The target is thioredoxin TrxA from Jimgerdemannia flammicorona.

Target sequence: MASLATARAGWLAARSNAVIGYDKSFTFPKPTTKQLNMPLQRPVNLDEFNELINGDKLVVVDFFATWCGPCQVISPKFEGFSNEEDYSNVIFVKIDVDEVQDVSEAMNIRAMPTFLAFRNGQRLGEVVGANVAKLQDLIKSNL

Starting nanobody, numbered sequentially along its chain: EVQLVESGGGVVQPGGSLRLSCVASRIKVKKSSNAWYRQTPGNQRDWLATIWRGGFQMYADSVKGRFTVSRDNAKNTVYLQMNSLRPEDTALYYCRDSPTGYWGQGTLVTVSS

Structure prediction before any mutation:
Amino acid sequence: MASLATARAGWLAARSNAVIGYDKSFTFPKPTTKQLNMPLQRPVNLDEFNELINGDKLVVVDFFATWCGPCQVISPKFEGFSNEEDYSNVIFVKIDVDEVQDVSEAMNIRAMPTFLAFRNGQRLGEVVGANVAKLQDLIKSNL
Amino acid sequence: EVQLVESGGGVVQPGGSLRLSCVASRIKVKKSSNAWYRQTPGNQRDWLATIWRGGFQMYADSVKGRFTVSRDNAKNTVYLQMNSLRPEDTALYYCRDSPTGYWGQGTLVTVSS
Repeated sequence: MASLATARAGWLAARSNAVIGYDKSFTFPKPTTKQLNMPLQRPVNLDEFNELINGDKLVVVDFFATWCGPCQVISPKFEGFSNEEDYSNVIFVKIDVDEVQDVSEAMNIRAMPTFLAFRNGQRLGEVVGANVAKLQDLIKSNL
Repeated sequence: EVQLVESGGGVVQPGGSLRLSCVASRIKVKKSSNAWYRQTPGNQRDWLATIWRGGFQMYADSVKGRFTVSRDNAKNTVYLQMNSLRPEDTALYYCRDSPTGYWGQGTLVTVSS
């Protein structure tokens, strides 16, 4: 768990939950290429979660806890993937298992971090533990 | 308490179009996620589309390409534009505020020749 003092950089990384407001449409107004990055999503209950995973886009979910050290280590990588142009059509979701218990219970989450991938309501794969290479493989193999 | 009032339902021929409206009270649609569902007799409500905080949209496969969800933040209203309507689209259509779980009363759409 990031503390204020110890994790000045990590606290900044943990505080980059607030960076959701940074959703990098760097480009407002987009003019641009119309490449739009999906914002990092933080559904608040099972209804919002189900609406996300039942759509036609790849959804990759990070189940974490604030007291989970390995979760804090991998979180910046997960958030970094959410900003990559190659993954601009992927929906990245974070679920705090203590705050959104209906989702973590419904998904039978038993260890943190756990990453799940979905499309069209189908569970496409799982990574248990803070393994960046396996997480990246989960994303790439389901694009 | 959140209130959602749907309107715009009616009778339309196959291939036709309708736009449904959902006027919200006690929430700001800009800061919420709002969904459209539909229900036929004897069945559970089926999710159709959601518009998220920030304007990002998701659709069920069954309506993608034919239906469009949108909103007007100034009017605090969410819309469902339905094109290329088919008889199987006949249903009671509901607006939902997904974070709070509140439903509207529904508006009936009938697609018949």

All structures and binding effects here are predicted by computation; none has been measured.

## Design 1: G54N, M58N, P99R

Binder G54 has no steady contact, M58 rests against target L52, G55 and I91, and P99 touches target E48 and makes a backbone hydrogen bond to N45. Should these mutations go into affinity maturation?

No; they seem to undermine predicted binding. N54 grazes target P39 and Q41, N58 hydrogen-bonds to the backbone of E51 and L52, and R99 adds a salt bridge to E48. These contacts don't explain the loss. The starting nanobody remains the incumbent, our best so far.

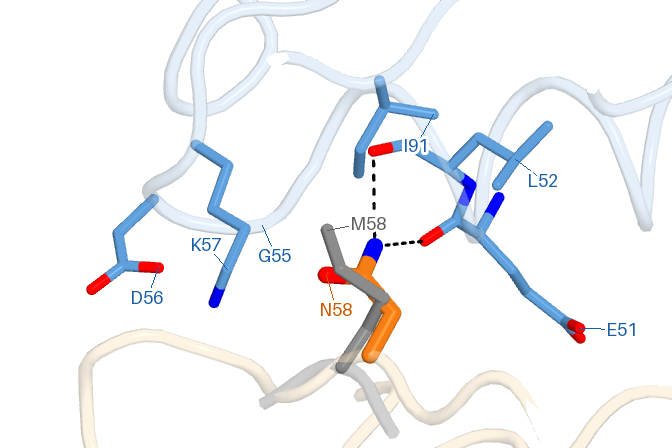
M58N beside target E51, L52, G55 and I91, with the old side chain gray, the new orange and the target blue. Throughout, dashed lines are the polar contacts of just the one model drawn; the description keeps to bonds found in a majority of the models.

## Design 2: K28D, M58N, Y59F

Binder K28 has no lasting contact, M58 sits as before, and Y59 brushes target G55 and D56. Is this a gain-of-binding variant?

Yes, it gains predicted binding and becomes the incumbent. Only N58 changes its contacts, again bonding to the target backbone. That may help, though it also appeared in the previous, weaker design.

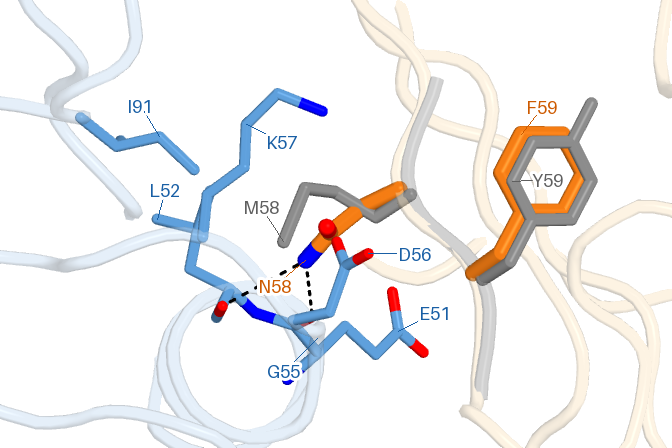
M58N and Y59F near target E51, L52, G55 and D56.

## Design 3: S33T, N58R, P99E

Binder S33 hydrogen-bonds to target E48, N58 holds the target backbone, and P99 meets N45 and E48. If we order this variant, should we expect better or worse binding?

Far worse, and no reliable complex emerges. Glutamate might repel target E48, and arginine may be too long for position 58, but neither is tested alone.

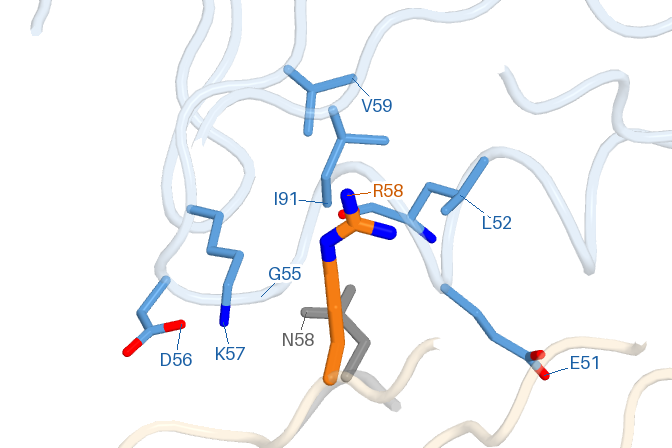
N58R laid onto the earlier pose, near target E51, L52 and K57.

## Design 4: A35P, G54Q, F56Y

Binder A35 grazes target E51, G54 is free, and F56 leans on target I91. Do these belong in a maturation round?

No; predicted binding falls. P35 presses against target E51, Q54 skims Q41, and Y56 adds M38, but binder T50 loses its hydrogen bond to E51. That lost bond may outweigh the additions.

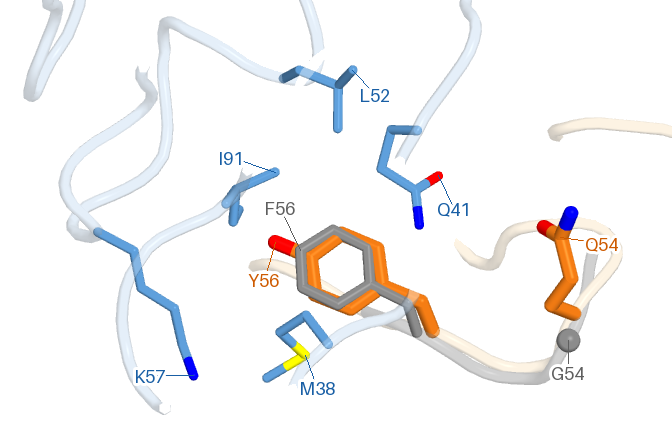
F56Y and G54Q near target M38, Q41 and I91.

## Design 5: W52F

In CDR2, binder W52 lies against target E48 and L52. Does phenylalanine count as a gain?

Yes, computed binding improves, giving a new incumbent. F52 keeps both contacts and adds target E51, while binder S33 settles against E48. The smaller ring probably fits this helix more closely.

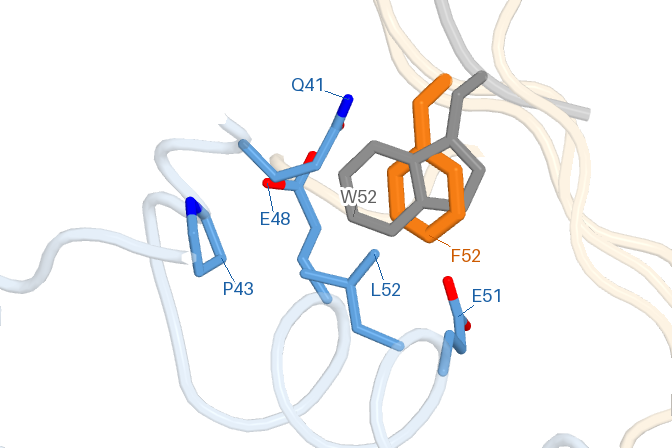
W52F against target E48, E51 and L52.

## Design 6: D28P, F59Y, P99R

Binder D28 has no steady partner, F59 brushes target G55, and P99 now touches V44 while bonding to N45. Would this variant bind better or worse?

Neither; the prediction is about the same, and the incumbent stays. P28 remains free, Y59 also skims target D56, and R99 keeps only the N45 bond. Positions 28 and 59 appear tolerant, perhaps because they contribute so little contact.

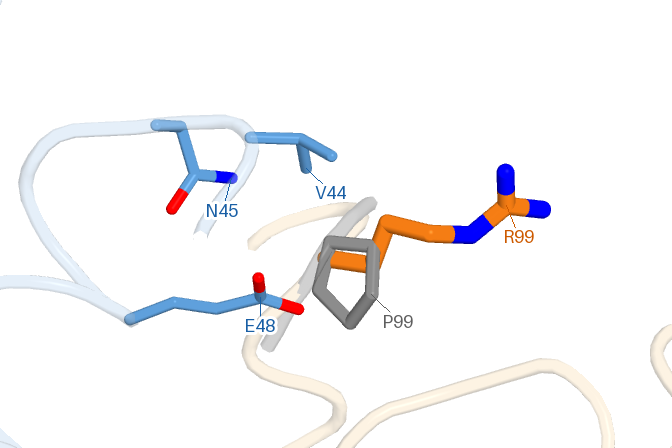
P99R near target V44, N45 and E48.

## Design 7: P99R

Binder P99, in CDR3, still meets target V44 and N45. Should arginine alone go into maturation?

It is optional; predicted binding seems unaffected, so we keep proline. R99 loses target V44 and forms no salt bridge, but retains the N45 bond, which uses the backbone and so needs no particular side chain.

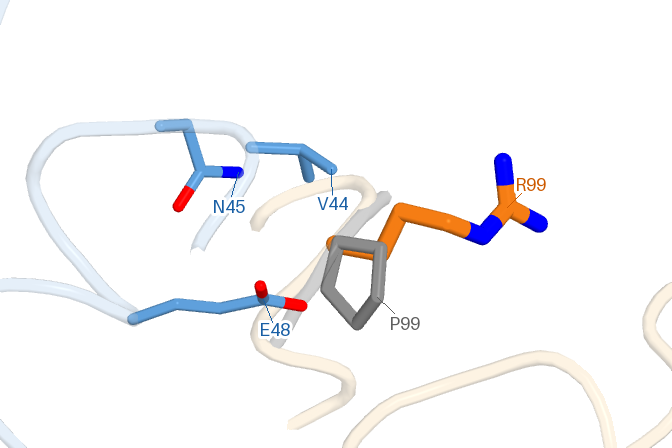
P99R alone, beside target V44, N45 and E48.

## Design 8: G54N

Binder G54, in CDR2, makes no stable contact. Is asparagine a gain-of-binding mutation?

No, it is predicted to be neutral, and glycine stays. N54 only skims target P39, L40 and Q41, probably too lightly to matter.

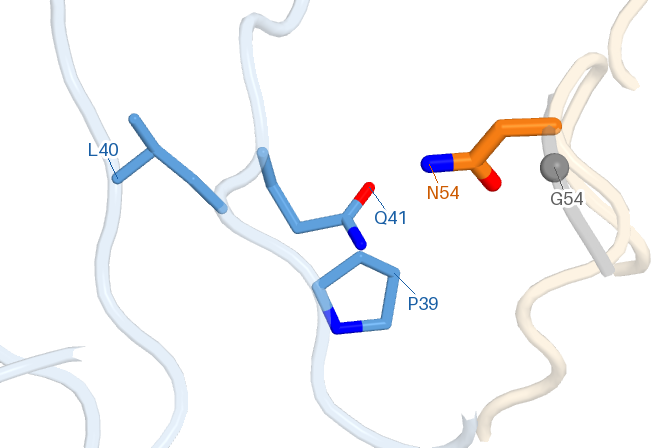
G54N near target P39, L40 and Q41.

## Design 9: F52Q

Binder F52 covers target E48, E51 and L52. Would a glutamine version bind better or worse?

Far worse, by prediction, with no dependable binding pose. Despite the nearby charges, this site seems to need a broad nonpolar face over the leucine and the glutamates' carbon stems.

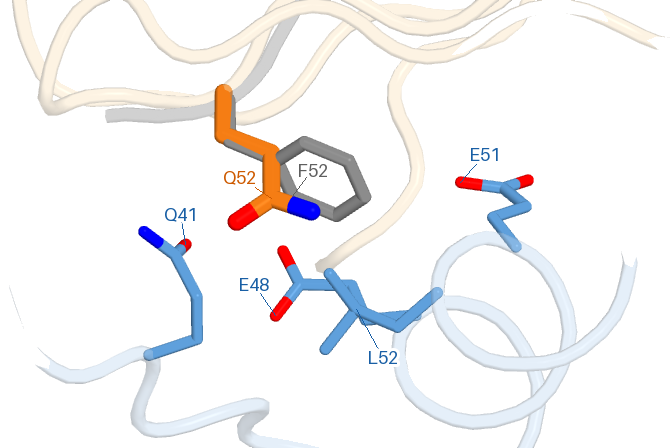
F52Q overlaid on the earlier pose, beside target E48, E51 and L52.

## Design 10: A35I

Binder A35, in CDR1, just reaches target E51. Should isoleucine go forward into maturation?

No; predicted binding drops sharply, and the model cannot place the binder confidently. A branched side chain probably crowds target E51, which receives hydrogen bonds from binder Y37, T50 and S98.

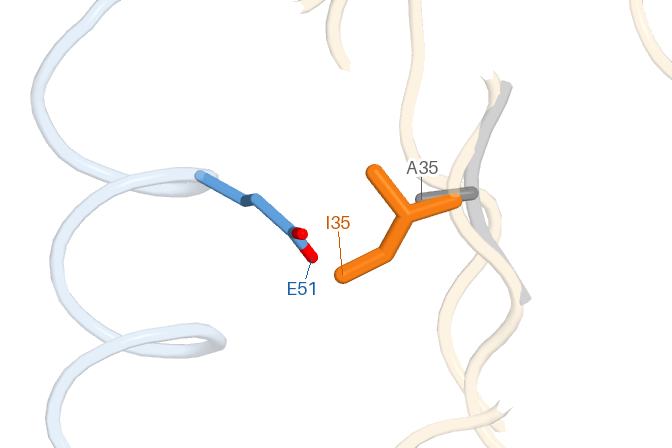
A35I superimposed on the earlier pose, next to target E51.

## Design 11: N58Q

Binder N58 hydrogen-bonds to the backbone of target E51 and L52. Does a longer amide gain binding?

No, it loses predicted binding. Q58 keeps the L52 bond and touches G55, but misses E51. The pose shifts, and new contacts by binder R53, R96 and S98 don't compensate. One extra carbon apparently spoils the geometry.

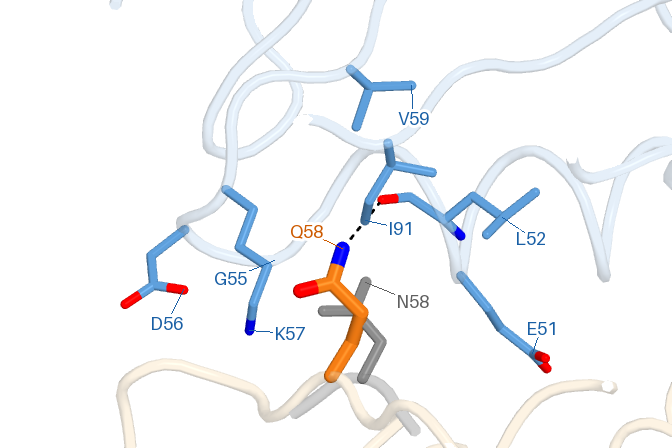
N58Q near target E51, L52 and G55.

## Design 12: S33Y, T50F, F56W

Binder S33 and T50 hydrogen-bond to target E48 and E51 respectively, while F56 nestles among M38, Q41, L52 and I91. Would larger, aromatic replacements bind better or worse?

The prediction is far worse, with no trustworthy complex. Crowding and the loss of T50's hydroxyl are plausible causes, but we cannot separate the mutations.

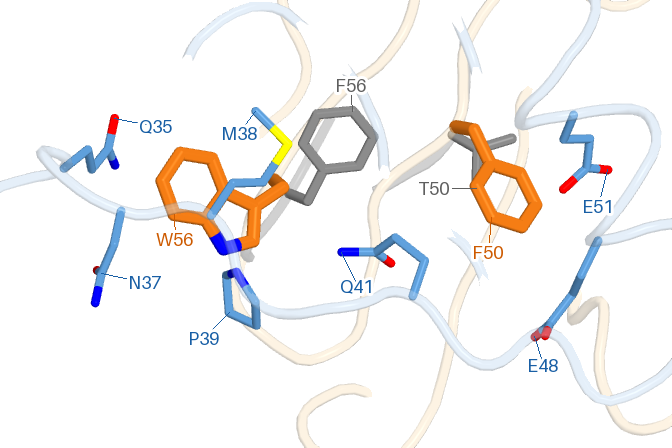
F56W and T50F laid onto the earlier pose, near target M38, Q41, E48 and E51.

## Design 13: S33G, F56E, R96K

Binder S33 bonds to target E48, F56 fills its largely nonpolar patch, and R96 forms a salt bridge with target D47. Should this set enter maturation?

No; it seems to undermine predicted binding badly. In a shifted pose, G33 loses the hydrogen bond, E56 reaches only target M38 and P39, and K96 keeps the bridge. Suspicion falls on the first two.

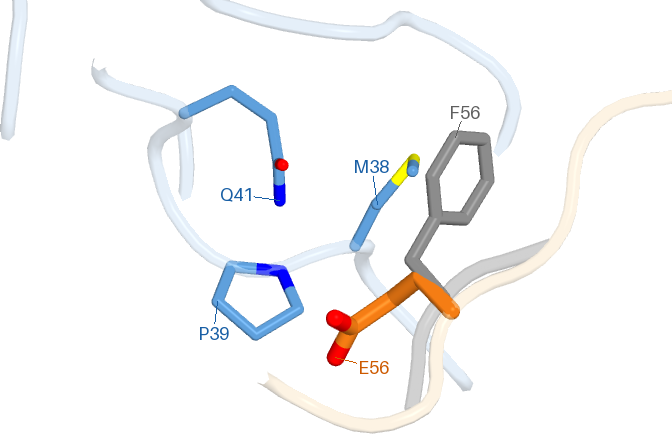
F56E near target M38, P39 and Q41, with the old binder laid onto the new pose.

## Design 14: K30S, P99R, T100N

Binder K30 and T100 lack steady contacts, while P99 meets target V44 and N45. Is this combination a gain?

Yes, it gains predicted binding and becomes the incumbent. S30 and N100 stay free, while R99 keeps both contacts and bridges to target E48. The pose shifts: binder R53 loses its own E48 bridge, and Y37 closes against E51. Since P99R alone was neutral, the benefit may depend on its companions.

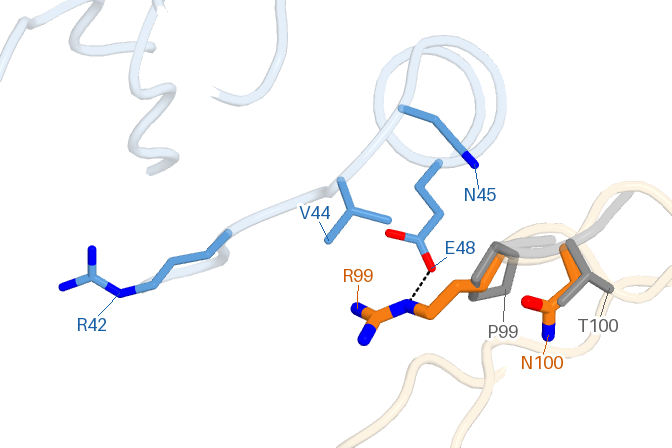
P99R and T100N near target V44, N45 and E48.

## Design 15: N58M

Binder N58 still grips the backbone of target E51 and L52. Would the original methionine bind better or worse?

Far worse, the model predicts. M58 regains target L52, G55 and I91 as packing partners but cannot make those hydrogen bonds, and binder D61 loses touch with target D56. This isolates asparagine's value here, which probably lies in its backbone bonds.

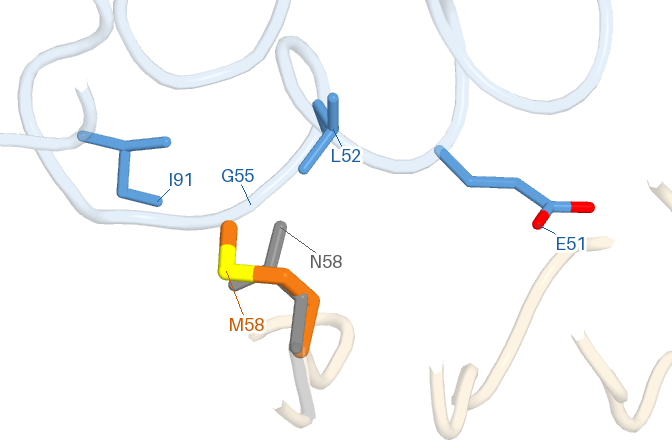
N58M beside target E51, L52, G55 and I91.

## Design 16: R96K

Binder R96, in CDR3, pairs with target D47. Should lysine alone go into maturation?

It is optional; computed binding hardly changes, and arginine stays. K96 keeps the salt bridge and lies against target D47, suggesting either positive side chain serves.

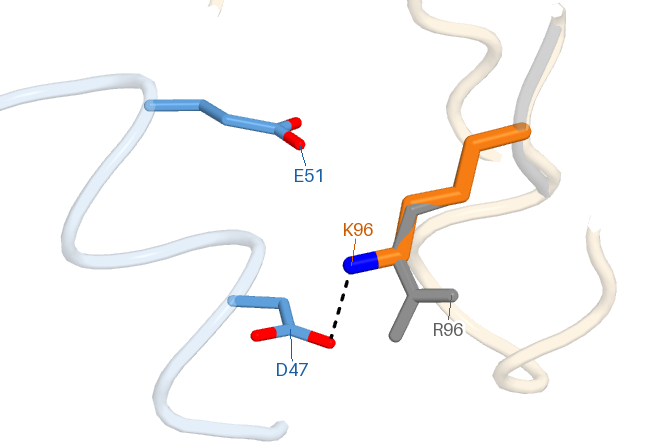
R96K near target D47 and E51, with the old binder laid onto the new pose.

## Design 17: A35H, F52Y, S98K

Binder A35 grazes target E51, F52 covers E48, E51 and L52, and S98 hydrogen-bonds to E51 and, through a backbone bond, N45. Is this a gain-of-binding variant?

No, it loses heavily in predicted binding and finds no convincing pose. All three mutations add bulk around target E51, so crowding is plausible, though none is isolated.

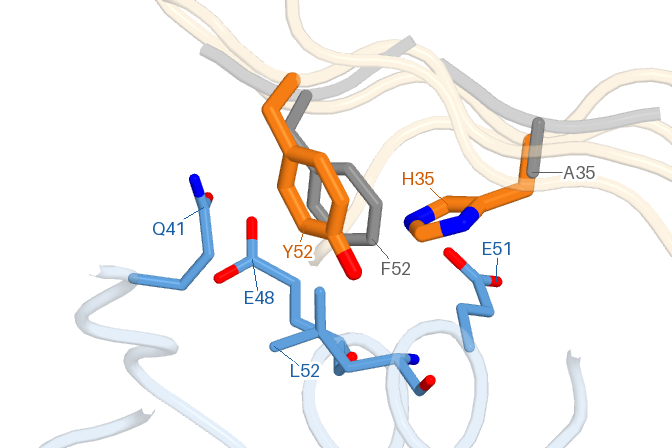
F52Y and A35H overlaid on the earlier pose, near target E48, E51 and L52.

## What the target wants

Design 14 is the best overall, carrying K28D, K30S, W52F, M58N, Y59F, P99R and T100N. Its interface is confidently modelled, and its predicted binding is far better than the start's.

Final sequence: EVQLVESGGGVVQPGGSLRLSCVASRIDVSKSSNAWYRQTPGNQRDWLATIFRGGFQNFADSVKGRFTVSRDNAKNTVYLQMNSLRPEDTALYYCRDSRNGYWGQGTLVTVSS

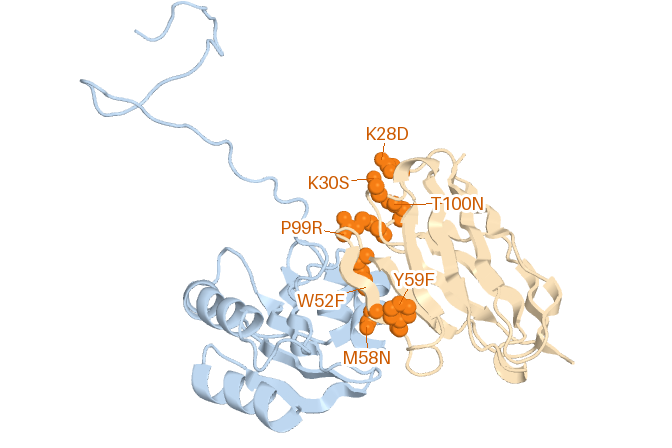
The final complex, with the target pale blue, the binder pale orange and the mutated side chains as orange spheres.

The predictions favor a close fit around the target's acidic helix. Binder S33 offers a hydroxyl to target E48, and Y37, T50 and S98 offer theirs to E51, with a small alanine at 35 leaving room. Phenylalanine at 52 beats both tryptophan and glutamine, while binder W47 and F56 supply further aromatic packing. Asparagine at 58 suits the target backbone better than glutamine or methionine.

Positive side chains complement the target's acids: arginine or lysine at 96 for D47, K64 for D56 and, in the final combination, R99 for E48. The predictions argue against added bulk near target E51, losing the ring at 52, or trading away N58's hydrogen bonds for nonpolar contact.